# Designing a nanobody against Sorangium ester cyclase

Target, ester cyclase from Sorangium: MSTHDLKSLYREYVEAVWHRRNVAAADDYFTDDVVDHAAPPQQGPGLAGLKATFAMFLEAFPDFHITIEDLIAEGDKLVARVSFTGTHRGAYHGIPATNRAIASGGTHIVRYVGKKVAEHWAHSDDLRTRQQLGLLPAPGQ

Starting nanobody, numbered sequentially along the chain: QVQLQESGGGLVQAGGSLRLSCAASGSVLGNGIATWYRQAPGKQREWVATMTSRGRTFYASSVEGRFTLSRDNAKNTVYLQMNSLKPEDTAVYYCNLYGGFDDYWGQGTQVTVSS

The two are predicted to dock like this:
């Protein structure tokens, strides 16, 4: 599968799951036994656990939007540098809604088997997100 | 602080059913995610099922179709209905009602499924 094909698949996934807010669409983009190295402690294994986490994010941020800033593909791996926005309207990792806006970013690495993601890593600016939600002081504060 | 109490465990023959309850003190259910875990002797804690704040449910593949989560907000309680139980389901079952911080889970309730 070409690097162009992997980039197209990733863009389709972001649109189908996140922008159309359809957790069930993840069935088309992830293997059932996907390994998520970025899973929060409460996330169960495989696609079922991943979908629970996706649902939590979509409930917490009903206007959540991802902008793909860069896509880099080599072999069976794709790297996405993303930014995202949202308003905190529901429980997020046990934190009640703050009604504050977030604007942050991160990098995702996925490994494909055929047309489906089998493995996921991510590194996101969680410190910035927590500061924006009022859970931590901003730098220099 | 949150107080969680699991109940409803016991001994049951394979093929039988049990309903576990997780009762929380205070007003906690509207803010969190309800998650059940289980741990058999000598094994790591295993995720069983999650209910989101809006009541959507997700299950481990090993229990899907046999276990059902439900919630009664008036009683501040989450239930795990376990049907078609197998010896492999034998474990201590733990609940978490605050979105899954490791420090906030109950004492557990033993489920033992005999062949």
């Amino acid at each position: 599968m070409s690097t162009h094909d992997l980039k197209s698949l990733y863009r389709e996934y972001v649109e189908a799951v996140w922008h159309r807010r359809n957790v069930a669409a993840a069935d088309d983009y992830f293997t059932d036994d996907v390994v998520d190295h970025a899973a929060p402690p409460q996330q169960g294994p495989g696609l079922a656990g991943l979908k629970a986490t996706f649902a939590m994010f979509l409930e917490a941020f009903p206007d959540f939007h991802i902008t793909i800033e860069d896509l880099i593909a080599e072999g069976d791996k794709l790297v996405a540098r993303v930014s995202f926005t949202g308003t905190h309207r529901g429980a997020y990792h046990g934190i009640p809604a703050t009604n504050r806006a977030i604007a942050s970013g991160g990098t995702h690495i996925v490994r494909y088997v055929g047309k489906k993601v089998a493995e996921h890593w991510a590194h996101s600016d969680d410190l910035r997100t927590r500061q924006q939600l009022g859970l931590l002081p901003a730098p220099g504060q | 602080q949150v107080q969680l109490q699991e109940s409803g465990g016991g001994l049951v023959q394979a093929g039988g059913s049990l309903r576990l309850s997780c009762a929380a003190s205070g007003s906690v259910l509207g803010n969190g995610i309800a998650t059940w875990y289980r741990q058999a002797p000598g094994k790591q804690r295993e995720w069983v099922a999650t209910m989101t704040s809006r009541g959507r449910t997700f299950y481990a593949s090993s229990v899907e179709g046999r276990f059902t989560l439900s919630r009664d907000n008036a009683k501040n309680t989450v239930y795990l209905q376990m049907n078609s139980l197998k010896p492999e389901d034998t474990a201590v079952y733990y609940c978490n009602l605050y979105g899954g911080f490791d420090d906030y889970w109950g004492q557990g309730t033993q489920v033992t499924v005999s062949s």

Every structure and binding outcome here came from computational prediction, and nothing was measured.

## p.Phe58Leu

Changing Phe58 in the nanobody's CDR2 to leucine was expected to hurt binding greatly. The parent's ring had rested against the target's helical residues Val23, Lys51, Ala52 and Ala55, whereas the variant could not be placed reliably. Leucine is also hydrophobic, but probably could not cover this patch as a flat ring did.

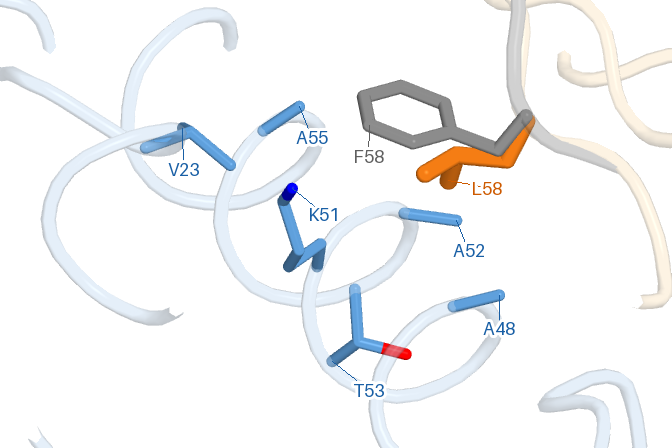
The p.Phe58Leu change overlaid on the parent's pose near Val23, Lys51, Ala52 and Ala55, with the old side chain gray, the new one orange and target residues blue. Each close-up shows one of several predicted models, with close polar atoms joined by dashes; the description keeps to bonds found in a majority of the models.

## p.Phe58Thr

With threonine at the same position, the variant ranked far lower. Its binding mode was uncertain. Short and partly polar, threonine offered little to replace the ring's contact with the target's alanines and the hydrocarbon stem of Lys51.

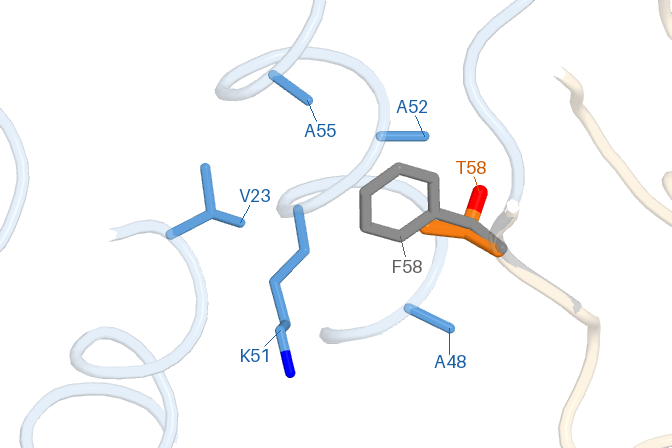
The p.Phe58Thr change overlaid on the parent's pose near Val23, Lys51, Ala52 and Ala55.

## p.Phe58Leu and p.Tyr98Gln

Pairing Leu58 with glutamine at CDR3 position 98 also ranked far lower and gave no dependable pose. Tyr98 had only grazed the target's His93 and Gly94. Since Leu58 alone had been so damaging, this said little about glutamine.

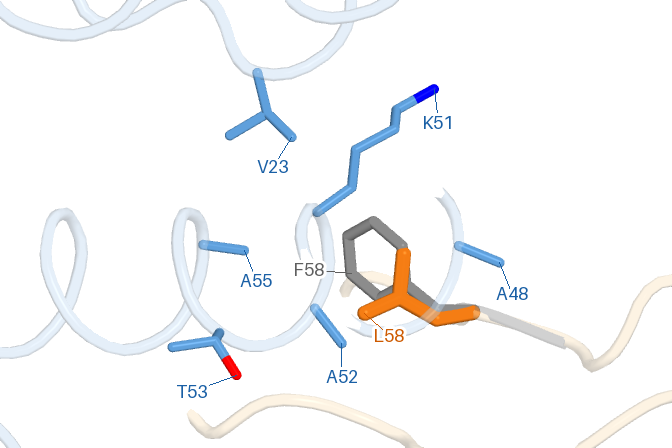
The p.Phe58Leu change from this pair, overlaid on the parent's pose near Val23, Lys51, Ala52 and Ala55.

## p.Arg54Lys

Lysine in place of CDR2's Arg54 was expected to help, and this variant became the parent. Both residues lay against the target's Glu59 and hydrogen-bonded to it through their backbone, and both carried a positive charge suited to an acidic neighbour. Farther away, the nanobody's Phe101 gained contact with the target's Ile95. The unchanged local contacts did not explain the gain.

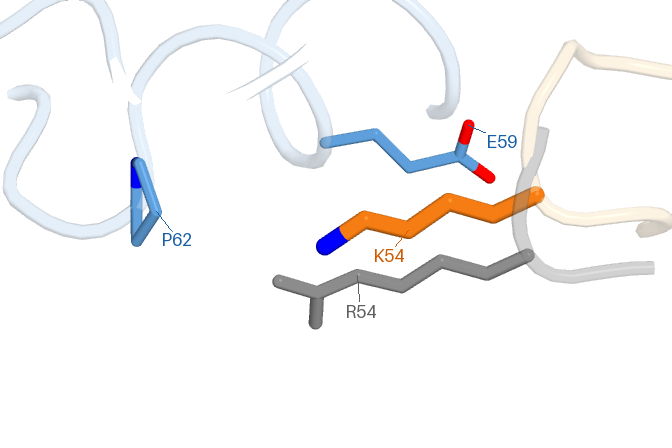
The p.Arg54Lys change beside the target's Glu59 and Pro62.

## p.Gly99Val

The variant with valine replacing Gly99 in CDR3 ranked higher and was carried forward. Like glycine, valine hardly met the target's His93 and Gly94. Its neighbours, however, gained hydrogen bonds to His93: one from Tyr98 and a backbone-to-backbone bond from Phe101. Valine restricts backbone motion, so it may have held CDR3 in a shape that suited this target loop.

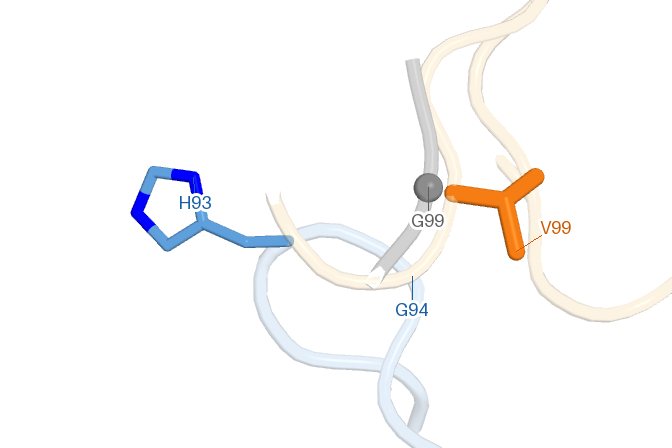
The p.Gly99Val change near the target's His93 and Gly94.

## p.Asn31Gln and p.Ser53Trp

Together, glutamine at CDR1 position 31 and tryptophan at CDR2 position 53 were expected to hurt badly. In the parent, Asn31 had nestled against the target's Ala91, Gly94 and Pro96, while Ser53 hydrogen-bonded to Glu59. No trustworthy pose emerged for the variant. Both replacements were larger and might have crowded the interface, but their effects could not be separated.

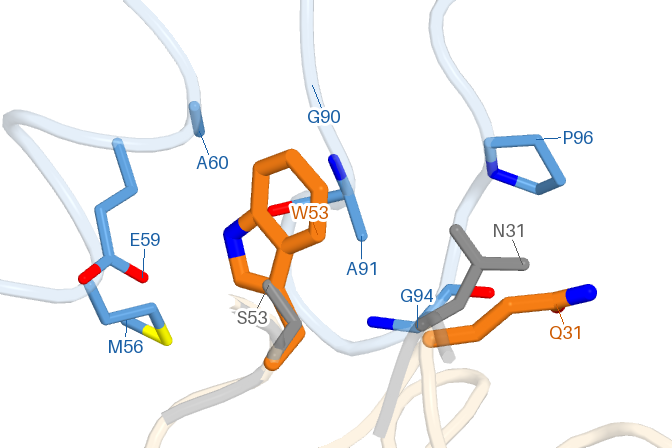
The p.Asn31Gln and p.Ser53Trp changes, with target residues including Glu59, Ala91, Gly94 and Pro96.

## p.Phe58Ile and p.Gly100Phe

Isoleucine at 58 combined with phenylalanine at CDR3 position 100 ranked far below the parent. Ile58 touched the target's Ala48, Lys51 and Ala52 but missed Val23 and Ala55, and the nanobody's Thr50 lost Ala52. Phe100 kept the backbone hydrogen bond that glycine had made with His93. Poorer coverage of the helical patch was a plausible cause, although Phe100 may have contributed.

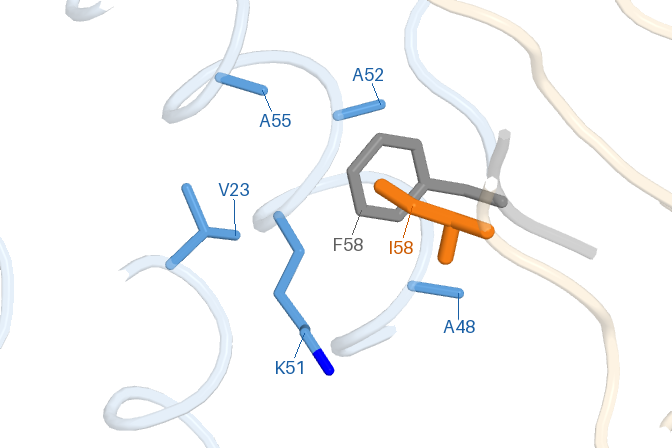
The p.Phe58Ile change near the target's Val23, Ala48, Lys51, Ala52 and Ala55.

## p.Asn31Phe and p.Thr52Arg

A large drop in rank followed when Asn31 became phenylalanine and CDR2's Thr52 became arginine. Thr52 had both touched and hydrogen-bonded to the target's Glu59, and Asn31 had met the loop around Gly94. The variant's placement was unresolved. Arginine could in principle pair with glutamate, but either bulky newcomer may have lacked room.

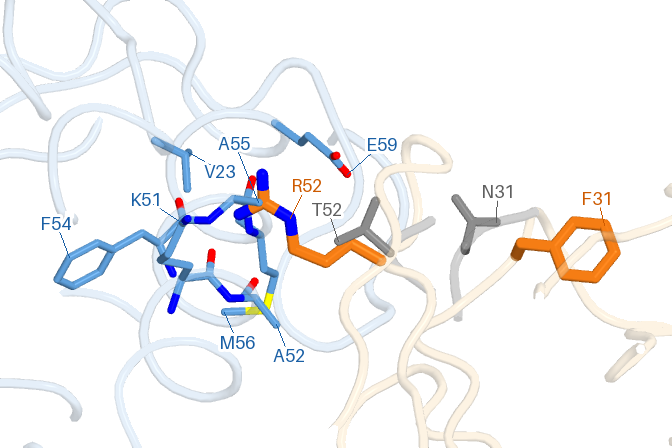
The p.Thr52Arg and p.Asn31Phe changes overlaid on the parent's pose, with target residues including Ala55, Met56 and Glu59.

## p.Thr35Ser

Trimming CDR1's Thr35 to serine left the rank about the same, and the parent was retained. Threonine had just brushed the target's Gln42, and serine made no consistent contact. The lost methyl group apparently mattered little.

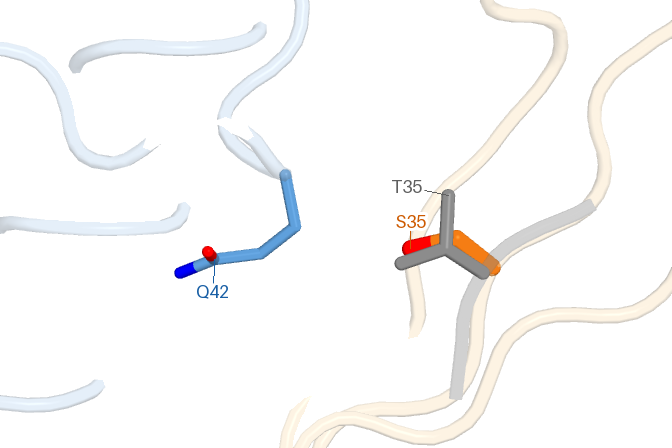
The p.Thr35Ser change near the target's Gln42.

## p.Phe58Met

Methionine at position 58 was expected to hurt severely. The ring's fit against the target's Val23, Lys51, Ala52 and Ala55 gave way to an uncertain pose. Even a long, flexible hydrophobic side chain did not substitute, suggesting that shape mattered as well as greasiness.

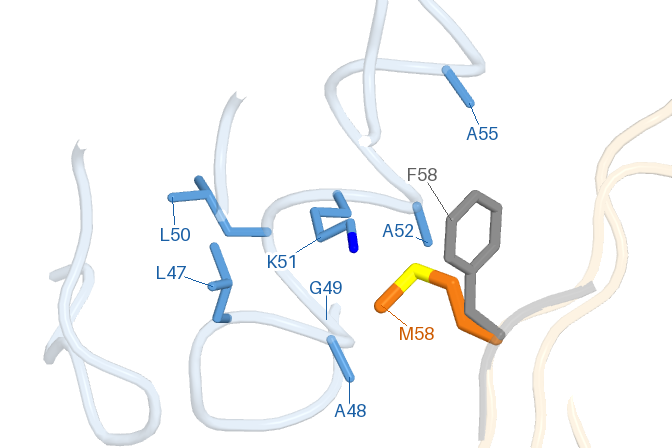
The p.Phe58Met change overlaid on the parent's pose near Ala48, Lys51, Ala52 and Ala55.

## p.Phe58Trp and p.Val99Leu

This variant, with tryptophan at 58 and leucine at 99, ranked much lower and lacked a reliable pose. Tryptophan preserved aromatic character but may have been too large for the helical patch. Val99 had scarcely contacted the target, yet replacing it could have altered CDR3's shape, so neither change could be blamed alone.

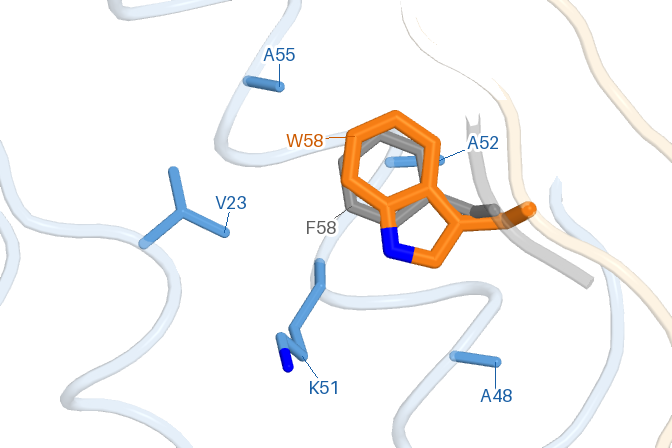
The p.Phe58Trp change from this pair, near the target's Val23, Lys51, Ala52 and Ala55.

## p.Ala34Ser

Serine in place of CDR1's Ala34 was expected to make little difference and was not kept. Neither residue engaged the target consistently. The nanobody's Thr50 lost its contact with the target's Ala52, apparently at little cost.

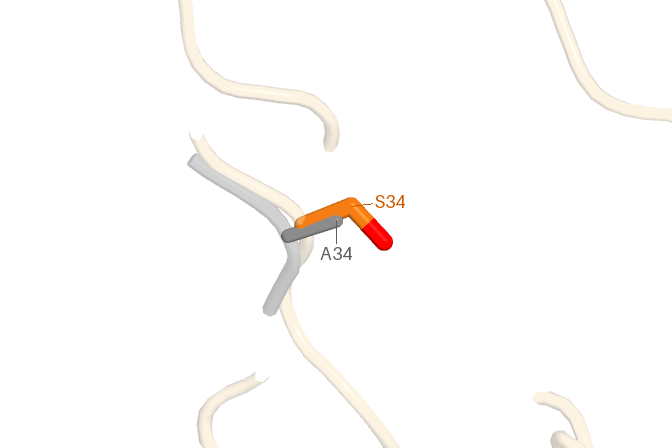
The p.Ala34Ser change, with no target residue close enough to be drawn.

## p.Tyr98Asn

Replacing Tyr98 with asparagine ranked far lower. Tyrosine had lain against the target's Gln42 and His93 and hydrogen-bonded to His93. Asparagine kept the Gln42 contact and a hydrogen bond to His93, but no longer packed against the histidine. The bonds from the nanobody's Ser53 to Glu59 and from Phe101's backbone to His93 also disappeared. The ring therefore seemed to support the wider interface in a way that a small polar group could not.

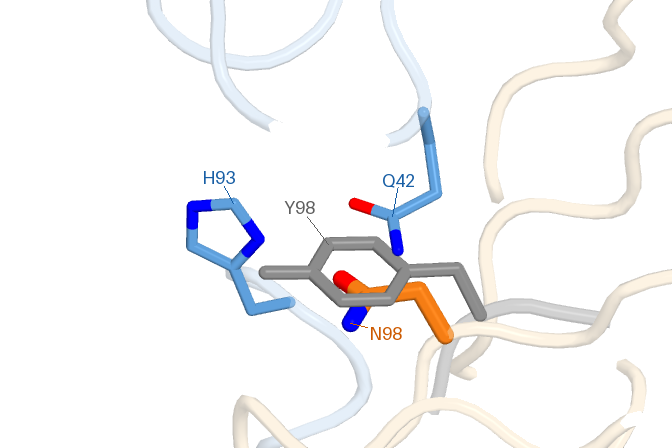
The p.Tyr98Asn change beside the target's Gln42 and His93.

## p.Tyr98Phe and p.Asp103Asn

Phenylalanine at 98 with asparagine at CDR3 position 103 ranked level with the parent, which stayed in place. Phe98 still pressed against the target's Gln42 and His93 but, lacking a hydroxyl, lost the hydrogen bond. Asn103 skimmed Gln42 as aspartate had, and the nanobody's Gly100 gained a backbone bond with Gly94. Set beside Asn98, this suggested that the ring mattered more than the hydroxyl, though compensation within the pair was possible.

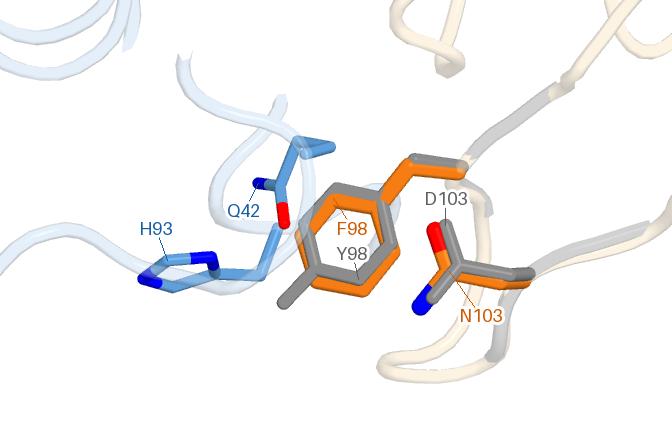
The p.Tyr98Phe and p.Asp103Asn changes near the target's Gln42 and His93.

## p.Asp103His

Histidine at 103 was expected neither to help nor to hurt appreciably, and was not adopted. It made fuller contact with the target's Gln42 than aspartate had. Meanwhile, the nanobody's framework Tyr37 lost its hydrogen bond to the Gln42 backbone, and Thr50 lost Ala52. These gains and losses may have cancelled.

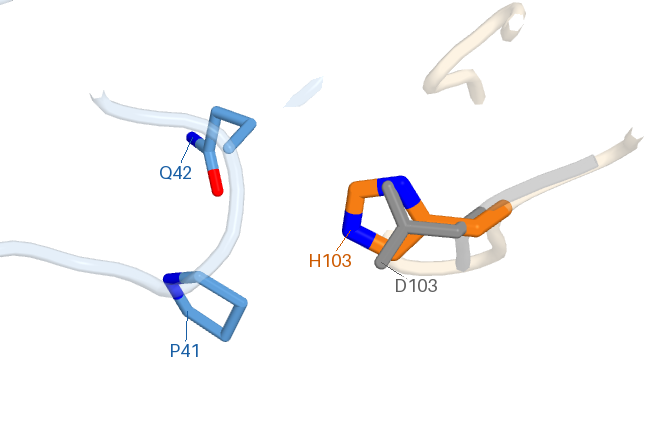
The p.Asp103His change near the target's Pro41 and Gln42.

## p.Asn31Arg

The variant carrying arginine at 31 ranked lower. Arginine hydrogen-bonded to the backbone of the target's Gly94 and still touched Pro96, but gave up asparagine's packing against Ala91 and Gly94. A long, charged side chain was probably a poor match for this small, largely nonpolar surface.

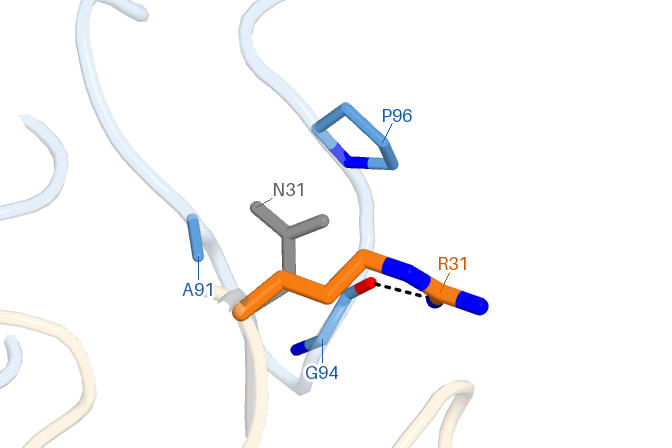
The p.Asn31Arg change beside the target's Ala91, Gly94 and Pro96.

## p.Asn31Ile and p.Asp103Phe

Isoleucine at 31 and phenylalanine at 103 were together expected to help, and the variant became the parent. Ile31 rested on the target's Ala91 and Pro96, giving up asparagine's contact with Gly94. Where Asp103 had only grazed Gln42, Phe103 lay against both Pro41 and Gln42. The nanobody's Gly100 also gained a backbone bond with Gly94. Each change put a hydrophobic side chain against a proline, a sensible match, but neither was tested alone.

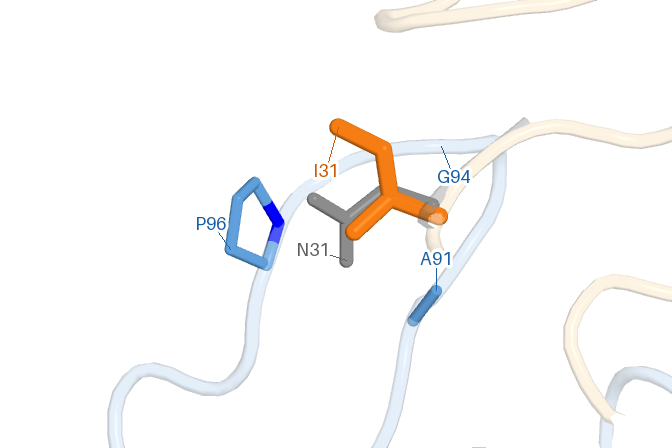
The p.Asn31Ile change from this pair, beside the target's Ala91, Gly94 and Pro96.

## p.Phe101Tyr

Changing CDR3's Phe101 to tyrosine barely moved the rank, so phenylalanine stayed. Both rings contacted the target's His93, Ile95 and Arg130, and both residues bonded to His93 backbone to backbone. The added hydroxyl appeared to be tolerated without contributing.

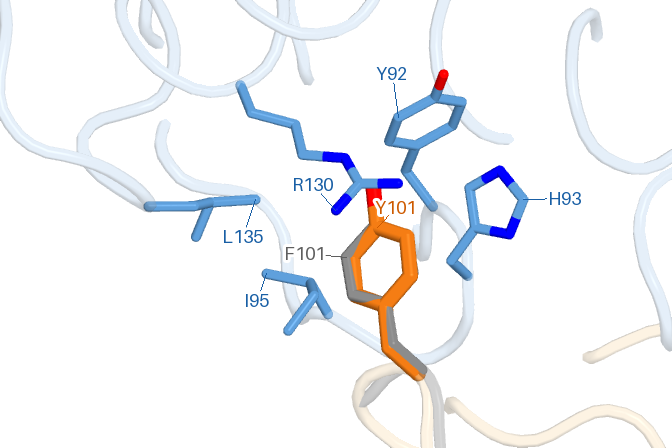
The p.Phe101Tyr change among target residues including His93, Ile95 and Arg130.

## The final design

The best design carried p.Asn31Ile, p.Arg54Lys, p.Gly99Val and p.Asp103Phe. It ranked far higher than the starting nanobody, and its interface was predicted with confidence.

Final sequence: QVQLQESGGGLVQAGGSLRLSCAASGSVLGIGIATWYRQAPGKQREWVATMTSKGRTFYASSVEGRFTLSRDNAKNTVYLQMNSLKPEDTAVYYCNLYVGFDFYWGQGTQVTVSS

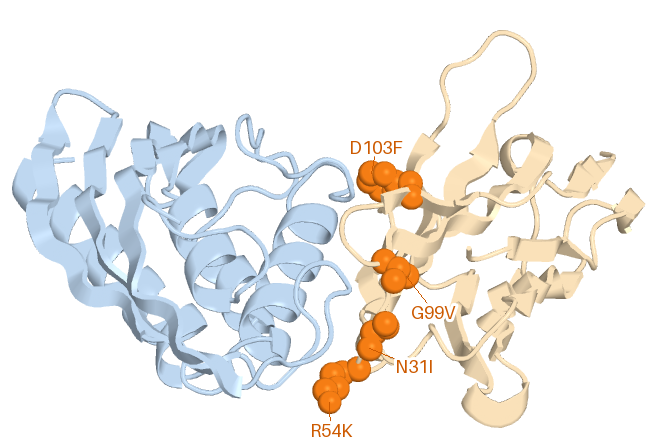
The whole final complex, with the target pale blue, the nanobody pale orange and the side chains that differ from the start shown as orange spheres.

## What the target wants from a binder

On the target's helical face, the predictions favored phenylalanine at nanobody position 58, spanning Val23, Lys51, Ala52 and Ala55. Every variant that replaced it ranked far lower. Around it, the nanobody's Trp47 covered Gly44, Pro45, Ala48 and Gly49, while Ile33 met Met56, Thr50 met Ala52 and Arg56 met Val23, though none of these was varied. The target's Glu59 took hydrogen bonds from the small polar Thr52 and Ser53 and from the backbone at 54, where lysine was preferred to arginine.

On the target's loops, the predictions favored an aromatic ring at nanobody position 98 against Gln42 and His93, and either phenylalanine or tyrosine at 101 against His93, Ile95 and Arg130. Valine at 99 seemed to help indirectly, with the neighbouring CDR3 backbone bonding to His93 and Gly94. Hydrophobic Ile31 and Phe103 were favored as a pair, beside Pro96 and Pro41 respectively.

The predictions argued against replacing Phe58, shrinking position 98 to a small polar residue, or placing arginine at 31. Bulky residues at 52 or 53 also looked risky, although they were tried only alongside changes at 31. A hydrogen bond, whether kept or newly formed, did not appear to make up for lost packing at 98 or 31.